# Recognition of a bacterial ABM domain-containing protein by a nanobody

The target is a bacterial ABM domain-containing protein.

Target sequence: MILVLGTVRLAPDNLERARAAMDAVISASRAEDGCIAYSYAQDVLDPTIVHVVEKWRDRETLDAHFRTPHLQEWRATWDDIGITDRKLTIFDIDEGSPI

Starting nanobody, numbered sequentially rather than by an antibody scheme: QVQLQESGGGLVQAGGSLRLSCAASRSLDGLIFMNWYRQPPGMQRELVATIFYDGETEYADSVKGRFTISRDRARNTVYLQMNSLKPEDTGVYYCNAEIYEESTGELPDYWGQGTQVTVSS

The predicted pose of the binder on its target:
């Protein structure tokens, strides 16, 4: 399994303006083959931080995600909505253990 | 760190040609994809062309058959050859890349400063 984890910075007022674009990319990404999880979440202590969490079955399905039109269309919106300081990391993970 | 630097913009008459360059400050071997976007005056930024790590390309319908994206690995540069230019092609052109950093596992993305293309009728 592949985990993509990180943050972007987005002014809280811009989050509401961006909601339709976020719905579009998240909904389309969740429908992709091999997408296990795809979520953006505002940090409760610093509302300028949006956490990005993605899980993919394997590297091949993540690579297919990079080819999608909905990802490239999402990237086109970043300047308008004010996404900055994007920091994402890929991890190879196992299933993990419930606690 | 990677820096992207666009060049080759300018003023051209309709029907003319320009070649844009996007030079990277280091090797593109970790490249996942490189995009060209454009922002027409008073409009939203729009995707124009993509080149992927395996050399596959995609184009917006409005530029298909007129624009060609290509890569020169030796020069760490991606080109956008623009032929049969129209006034509607006027805008600021940006290159954008996502490059995997194997040493850290990071997926940084990079944007150029933009280059102005103006097509006169």
């Amino acid at each position: 399994m592949i985990l993509v984890l990180g943050t972007v910075r987005l002014a809280p007022d811009n989050l509401e303006r961006a909601r339709a674009a976020m719905d579009a990319v998240i909904s389309a990404s969740r429908a992709e083959d091999g997408c296990i999880a795809y979520s953006y979440a505002q940090d409760v202590l610093d509302p300028t931080i949006v956490h990005v969490v993605e899980k993919w079955r394997d590297r091949e399905t993540l690579d297919a995600h990079f080819r999608t039109p909905h990802l490239q269309e999402w990237r086109a919106t970043w300047d308008d909505i004010g996404i900055t300081d994007r920091k994402l990391t890929i991890f190879d993970i196992d299933e993990g253990s419930p606690i | 760190q990677v820096q992207l630097q666009e060049s080759g913009g300018g003023l051209v008459q309709a029907g003319g040609s320009l070649r844009l360059s996007c030079a990277a400050s280091r090797s593109l071997d970790g490249l996942i994809f490189m995009n060209w976007y454009r922002q027409p005056p008073g409009m939203q930024r729009e995707l124009v062309a993509t080149i992927f790590y395996d050399g596959e390309t995609e184009y917006a319908d409005s530029v298909k058959g007129r624009f060609t994206i290509s890569r020169d690995r030796a020069r760490n540069t991606v080109y956008l050859q623009m032929n049969s230019l129209k006034p509607e092609d006027t805008g600021v052109y940006y290159c954008n890349a996502e490059i995997y950093e194997e040493s850290t596992g990071e997926l940084p993305d990079y944007w150029g400063q933009g280059t102005q293309v103006t097509v006169s009728s």

Every structure and binding outcome here comes from computation, not experiment.

## Phe52 to Asn and Tyr100 to Leu

The binder's Phe52, in CDR2, rests against target Arg67, and its Tyr100, in CDR3, against target Ile90. Replacing them with Asn and Leu is predicted to be a strongly affinity-reducing change. No reliable pose emerges. Losing aromatic surface may be responsible, but the two effects cannot be separated. The starting design remains the parent sequence.

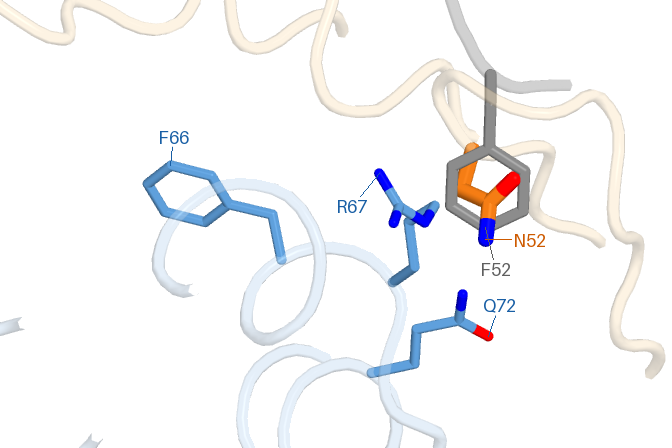
Phe52 to Asn near target Phe66, Arg67 and Gln72, with the old side chain gray, the new one orange and target residues blue. Each close-up shows one of several predicted models, with close polar atoms joined by dashes; only those that persist from model to model count as bonds in the text.

## Asp109 to Asn

Asp109, in the binder's CDR3, forms salt bridges with target Arg75 and Arg86 and lies against target Trp78. For Asp109 to Asn, predicted binding is much lower, and the complex cannot be modelled with confidence. Asn keeps nearly the same shape, so the negative charge is probably what matters beside these arginines. Asp109 stays.

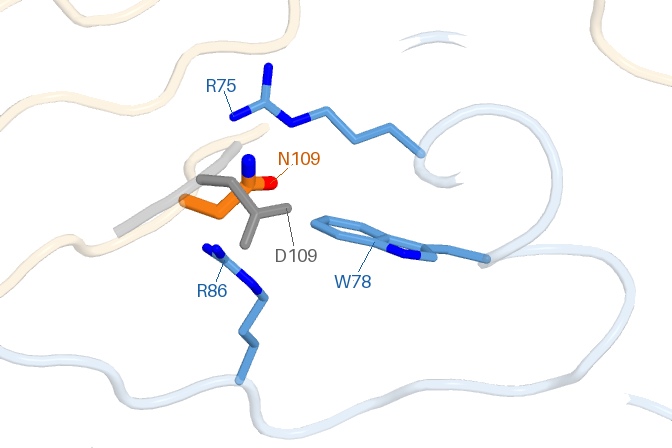
Asp109 to Asn, with target Arg75, Trp78 and Arg86.

## Glu58 to His

The binder's Glu58, in CDR2, only grazes target Arg67. With His in its place, the modelled hold on the target tightens. His58 makes no lasting contact with the target, so the contacts do not explain the gain. The substitution enters the parent sequence.

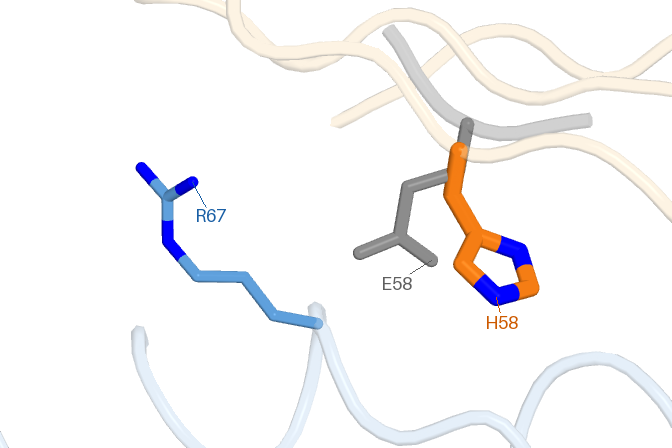
Glu58 to His, with target Arg67.

## Asn35 to Asp

Asn35, in the binder's CDR1, hydrogen-bonds to Gln72 in a helical part of the target. The model suggests that Asn35 to Asp severely hinders recognition, and no dependable pose is found. Asp cannot donate a hydrogen bond as the amide can, and its charge may be costly to bury against a neutral partner. Asn35 is retained.

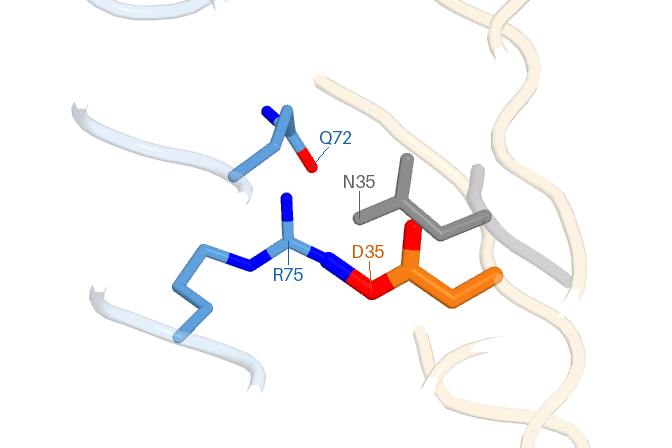
Asn35 to Asp, with target Gln72 and Arg75.

## Glu102 to Arg

Glu102, in the binder's CDR3, has no persistent contact with the target. Reversing its charge with Arg is likely a setback for predicted binding. Arg102 makes no persistent contact either. Longer-range repulsion from the target's arginine-rich face is possible, though the contacts offer no explanation. The parent sequence keeps Glu102.

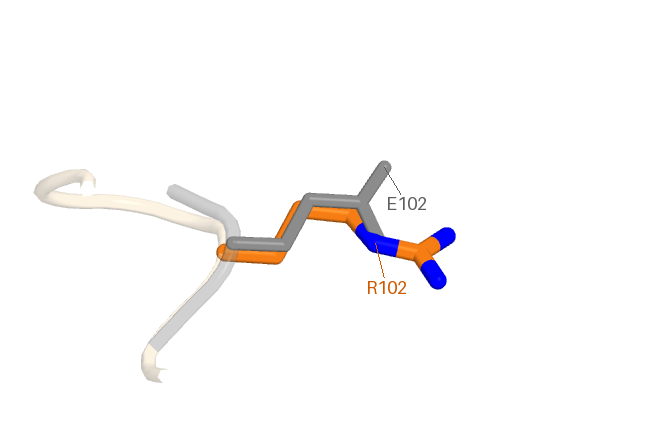
Glu102 to Arg, with no target residue near enough to be drawn.

## Gly105 to Asp and Glu106 to Met

In the binder's CDR3, Gly105 makes a backbone-to-backbone hydrogen bond with Ile90 on a target strand, while Glu106 brushes target Leu88 and Thr89. The variant with Asp105 and Met106 is expected to bind far less tightly than the parent sequence. Its placement on the target is uncertain. Either substitution could disturb the loop's pairing with the strand, and neither is kept.

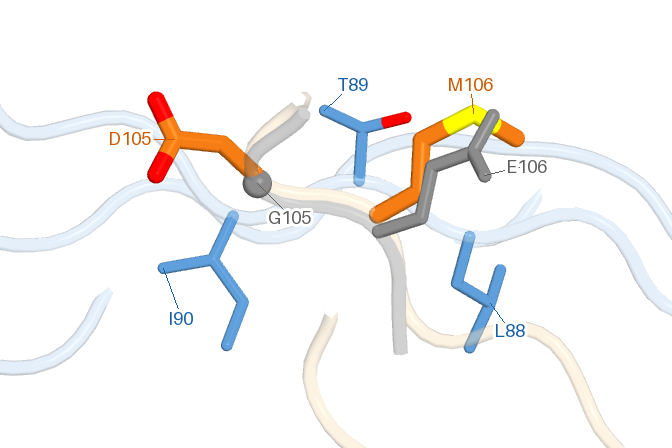
Gly105 to Asp and Glu106 to Met, with target Leu88, Thr89 and Ile90.

## Asn35 to Leu

This step replaces the binder's Asn35, the hydrogen-bond partner of target Gln72, with a nonpolar residue of similar size. The change is predicted to reduce affinity sharply.

Leu35 makes only glancing contact with target Gln72 and Arg75. In the binder's framework, Tyr37 loses its hydrogen bond to the Gln72 backbone, and Arg45 its salt bridge to target Asp79. Together with the Asp result, this suggests that the neutral amide helps seat the binder on the helix. Asn35 stays.

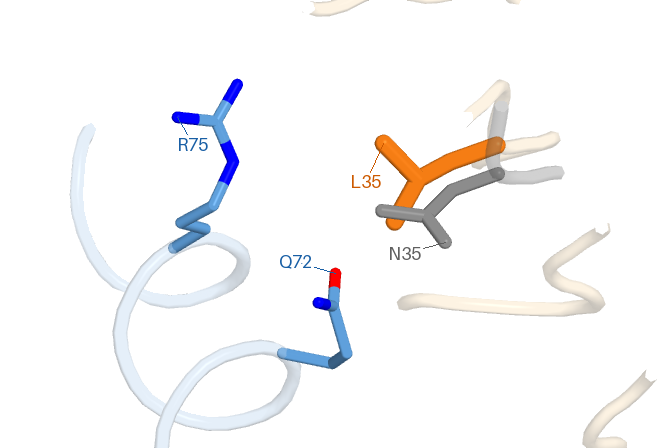
Asn35 to Leu, with target Gln72 and Arg75.

## Leu107 to Phe

The binder's Leu107, in CDR3, nestles against target Phe66, Leu88 and Ile90, and its backbone hydrogen-bonds to target Arg86 and to the backbone of Leu88. For Leu107 to Phe, computed binding is far lower, with no trustworthy pose. A rigid ring is probably too bulky for this hydrophobic niche and may push the backbone away from the strand. Leu107 is retained.

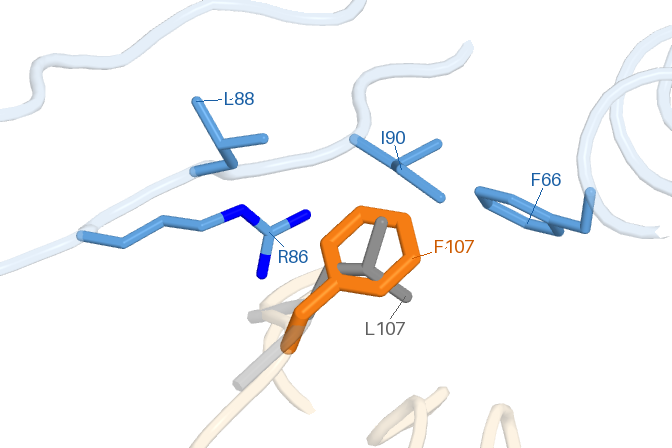
Leu107 to Phe, with target Phe66, Arg86, Leu88 and Ile90.

## Glu98 to Leu and Tyr100 to Val

In the binder's CDR3, Glu98 forms salt bridges with target Arg75 and Arg86, and Tyr100 lies against target Ile90. With Leu98 and Val100, the predicted hold tightens greatly.

Leu98 now packs against target Phe66, while Val100 only skims target Arg59 and Ile90. The salt bridges from position 98 are gone, as is that between binder Asp109 and target Arg86. Covering Phe66 with a nonpolar side chain may be worth more than these charge pairs, although neither substitution is tested alone. Both join His58 in the parent sequence.

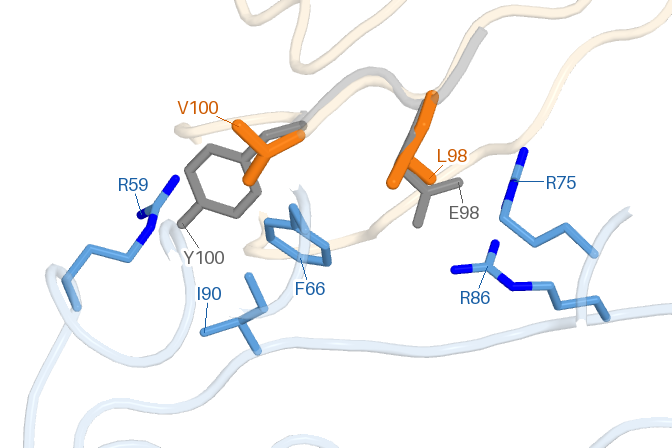
Glu98 to Leu and Tyr100 to Val, with target Arg59, Phe66, Arg75, Arg86 and Ile90.

## Phe33 to Trp and Gly105 to Ala

Phe33, in the binder's CDR1, sits against target Phe66, Gln72 and Arg75, and binder Gly105 pairs with the backbone of target Ile90. The model suggests that Trp33 and Ala105 together greatly hinder recognition.

Trp33 contacts target Leu71, Arg75 and Trp78, and Ala105 loses the backbone bond, merely brushing target Thr89 and Ile90. Binder Asn35, Arg45 and Glu56 respectively lose a hydrogen bond to target Gln72, packing against Asp79 and a salt bridge to Arg67. Such scattered losses suggest that the added bulk shifts the whole binder. The pair is discarded.

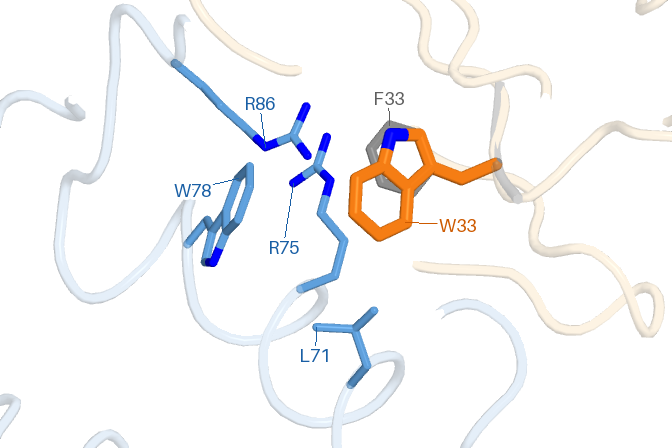
Phe33 to Trp, with the old binder laid onto the new pose and target Leu71, Arg75, Trp78 and Arg86 drawn.

## Pro108 to Leu

Pro108, in the binder's CDR3, lightly touches target Arg86. In predicted binding, Pro108 to Leu is likely a wash. Leu108 has no stable target contact. Binder Asp109 regains its salt bridge to Arg86 while binder Leu107 loses its backbone bond to that residue, and these changes may offset each other. The parent sequence is unchanged.

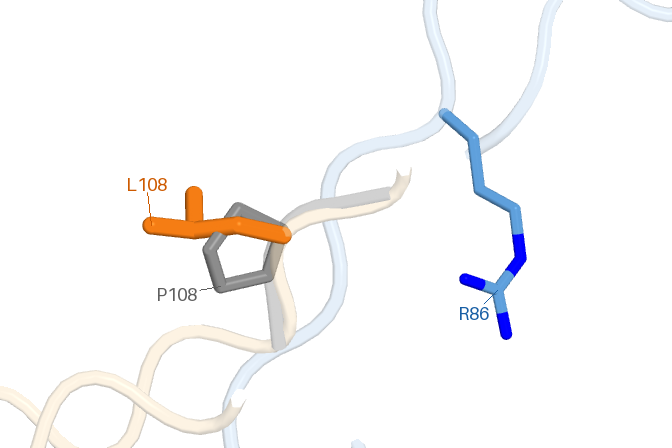
Pro108 to Leu, with target Arg86.

## Thr50 to Val and Gly105 to His

Thr50, in the binder's CDR2, grazes target Gln72, and binder Gly105 hydrogen-bonds to the backbone of target Ile90. The variant with Val50 and His105 may well bind about as tightly as the parent sequence, by prediction.

Val50 keeps the light contact, and His105 keeps the backbone bond. Position 105 can therefore carry a side chain, at least in this pairing, so size alone is unlikely to explain the earlier losses involving it. Neither substitution is carried forward.

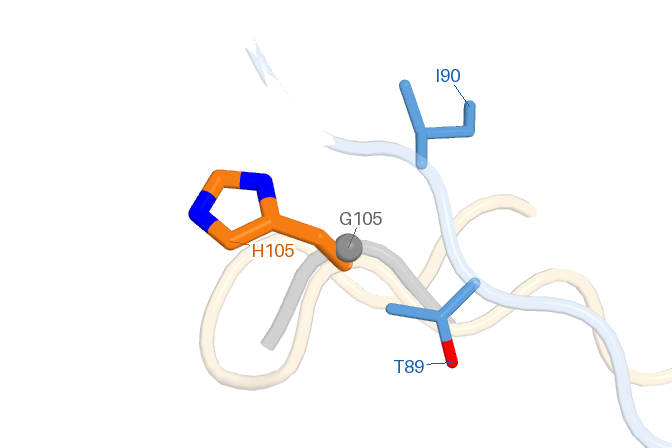
Gly105 to His, with target Thr89 and Ile90.

## Phe52 to Glu and Leu107 to Trp

The binder's Phe52 lies against target Arg67, and its Leu107 fits among target Phe66, Leu88 and Ile90. Introducing Glu52 and Trp107 is a strongly affinity-reducing change in the model, which settles on no convincing pose. Crowding by Trp would agree with the Phe107 result, but losing the ring at position 52 may also contribute. Both are dropped.

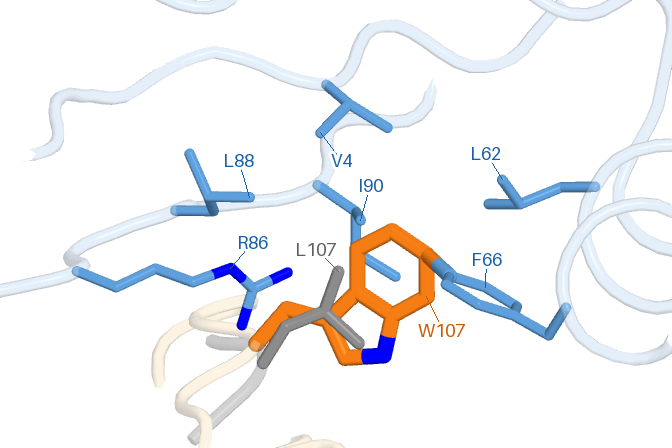
Leu107 to Trp, with target Val4, Leu62, Phe66, Arg86, Leu88 and Ile90.

## Phe33 to Trp and Asn35 to Val

In the binder's CDR1, Phe33 contacts target Phe66, Gln72 and Arg75, and Asn35 hydrogen-bonds to Gln72. For Trp33 with Val35, predicted binding is lower.

Trp33 lies against target Phe66, Leu71 and Gln72, while Val35 scarcely reaches Gln72. Binder Thr50 now packs against and hydrogen-bonds to Gln72, and binder Asp109 recovers its salt bridge to target Arg86, but binder Asn96 loses its hydrogen bond to target Arg75. The new contacts may only partly compensate for those lost. The parent sequence stands.

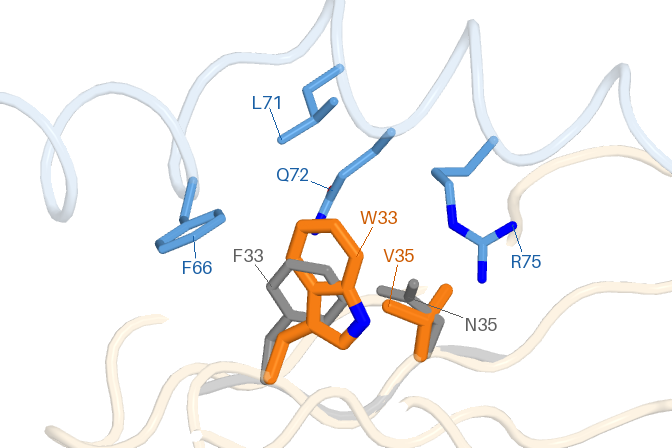
Phe33 to Trp and Asn35 to Val, with target Phe66, Leu71, Gln72 and Arg75.

## Met34 to Val and Asn96 to Asp

The binder's Met34, in CDR1, makes no regular target contact, and its Asn96, in CDR3, hydrogen-bonds to target Arg75. With Val34 and Asp96, the computed hold tightens.

Val34 also stays clear of the target, whereas Asp96 forms a salt bridge with Arg75. Binder Asp109 and framework Trp111 now pack against Arg75, and Asp109 again bridges to target Arg86. The new charge pair is a plausible cause, though an indirect effect of Val34 cannot be excluded. Both enter the parent sequence.

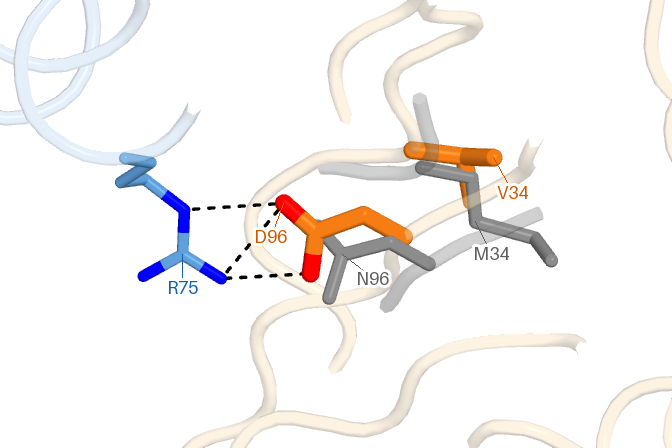
Asn96 to Asp and Met34 to Val, with target Arg75.

## Phe52 to Tyr

The binder's Phe52 packs against target Arg67. The model suggests that Phe52 to Tyr has little effect on recognition. Tyr52 keeps that contact, although binder Asp109 no longer packs against target Arg75. The ring probably does the work here, with the hydroxyl adding little. Phe52 stays.

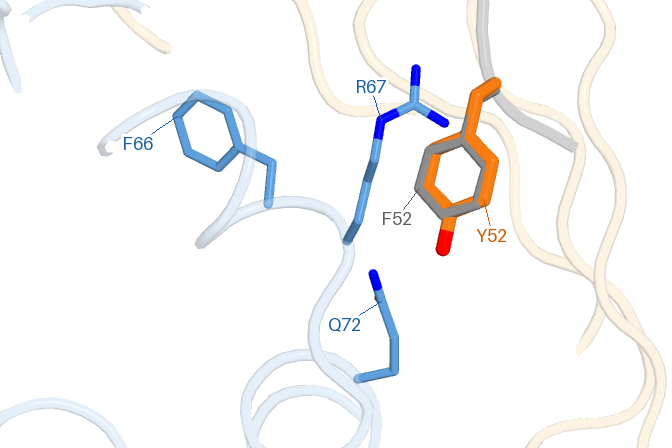
Phe52 to Tyr, with target Phe66, Arg67 and Gln72.

## The best design

The best design carries Met34 to Val, Glu58 to His, Asn96 to Asp, Glu98 to Leu and Tyr100 to Val. It is predicted to bind far better than the starting nanobody, with a confidently modelled interface.

Final sequence: QVQLQESGGGLVQAGGSLRLSCAASRSLDGLIFVNWYRQPPGMQRELVATIFYDGETHYADSVKGRFTISRDRARNTVYLQMNSLKPEDTGVYYCDALIVEESTGELPDYWGQGTQVTVSS

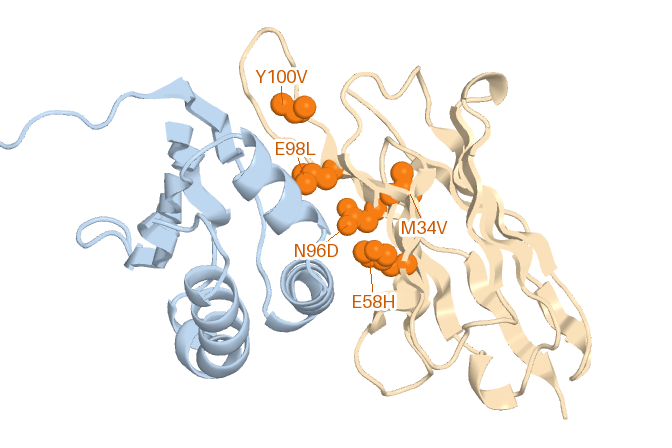
The final complex, with the target pale blue, the binder pale orange and side chains that differ from the start as orange spheres.

## What the target wants

The predictions favor nonpolar cover for target Phe66, supplied by binder Ile32, Phe33, Leu98 and Leu107. Position 107 appears to need a leucine-sized side chain, which lets the backbone at 105 and 107 pair with the target strand at Ile90 and Leu88.

They also favor well-placed acids. Binder Asp96 and Asp109 meet target Arg75, and Asp109 also reaches Arg86, yet the best design has Leu rather than an acid at 98. Target Arg67 is met by binder Asp54, Glu56 and an aromatic ring at 52, either Phe or Tyr. Target Gln72 is best served by the neutral amide of binder Asn35, supported by framework Tyr37 and Leu47, while framework Arg45 pairs with target Asp79.

The predictions argue against removing the charge at binder position 109, replacing Asn35, or placing an aromatic ring at 107 or Arg at 102. Trp at 33 and non-aromatic residues at 52 also look unfavorable, though they are tested only alongside other substitutions.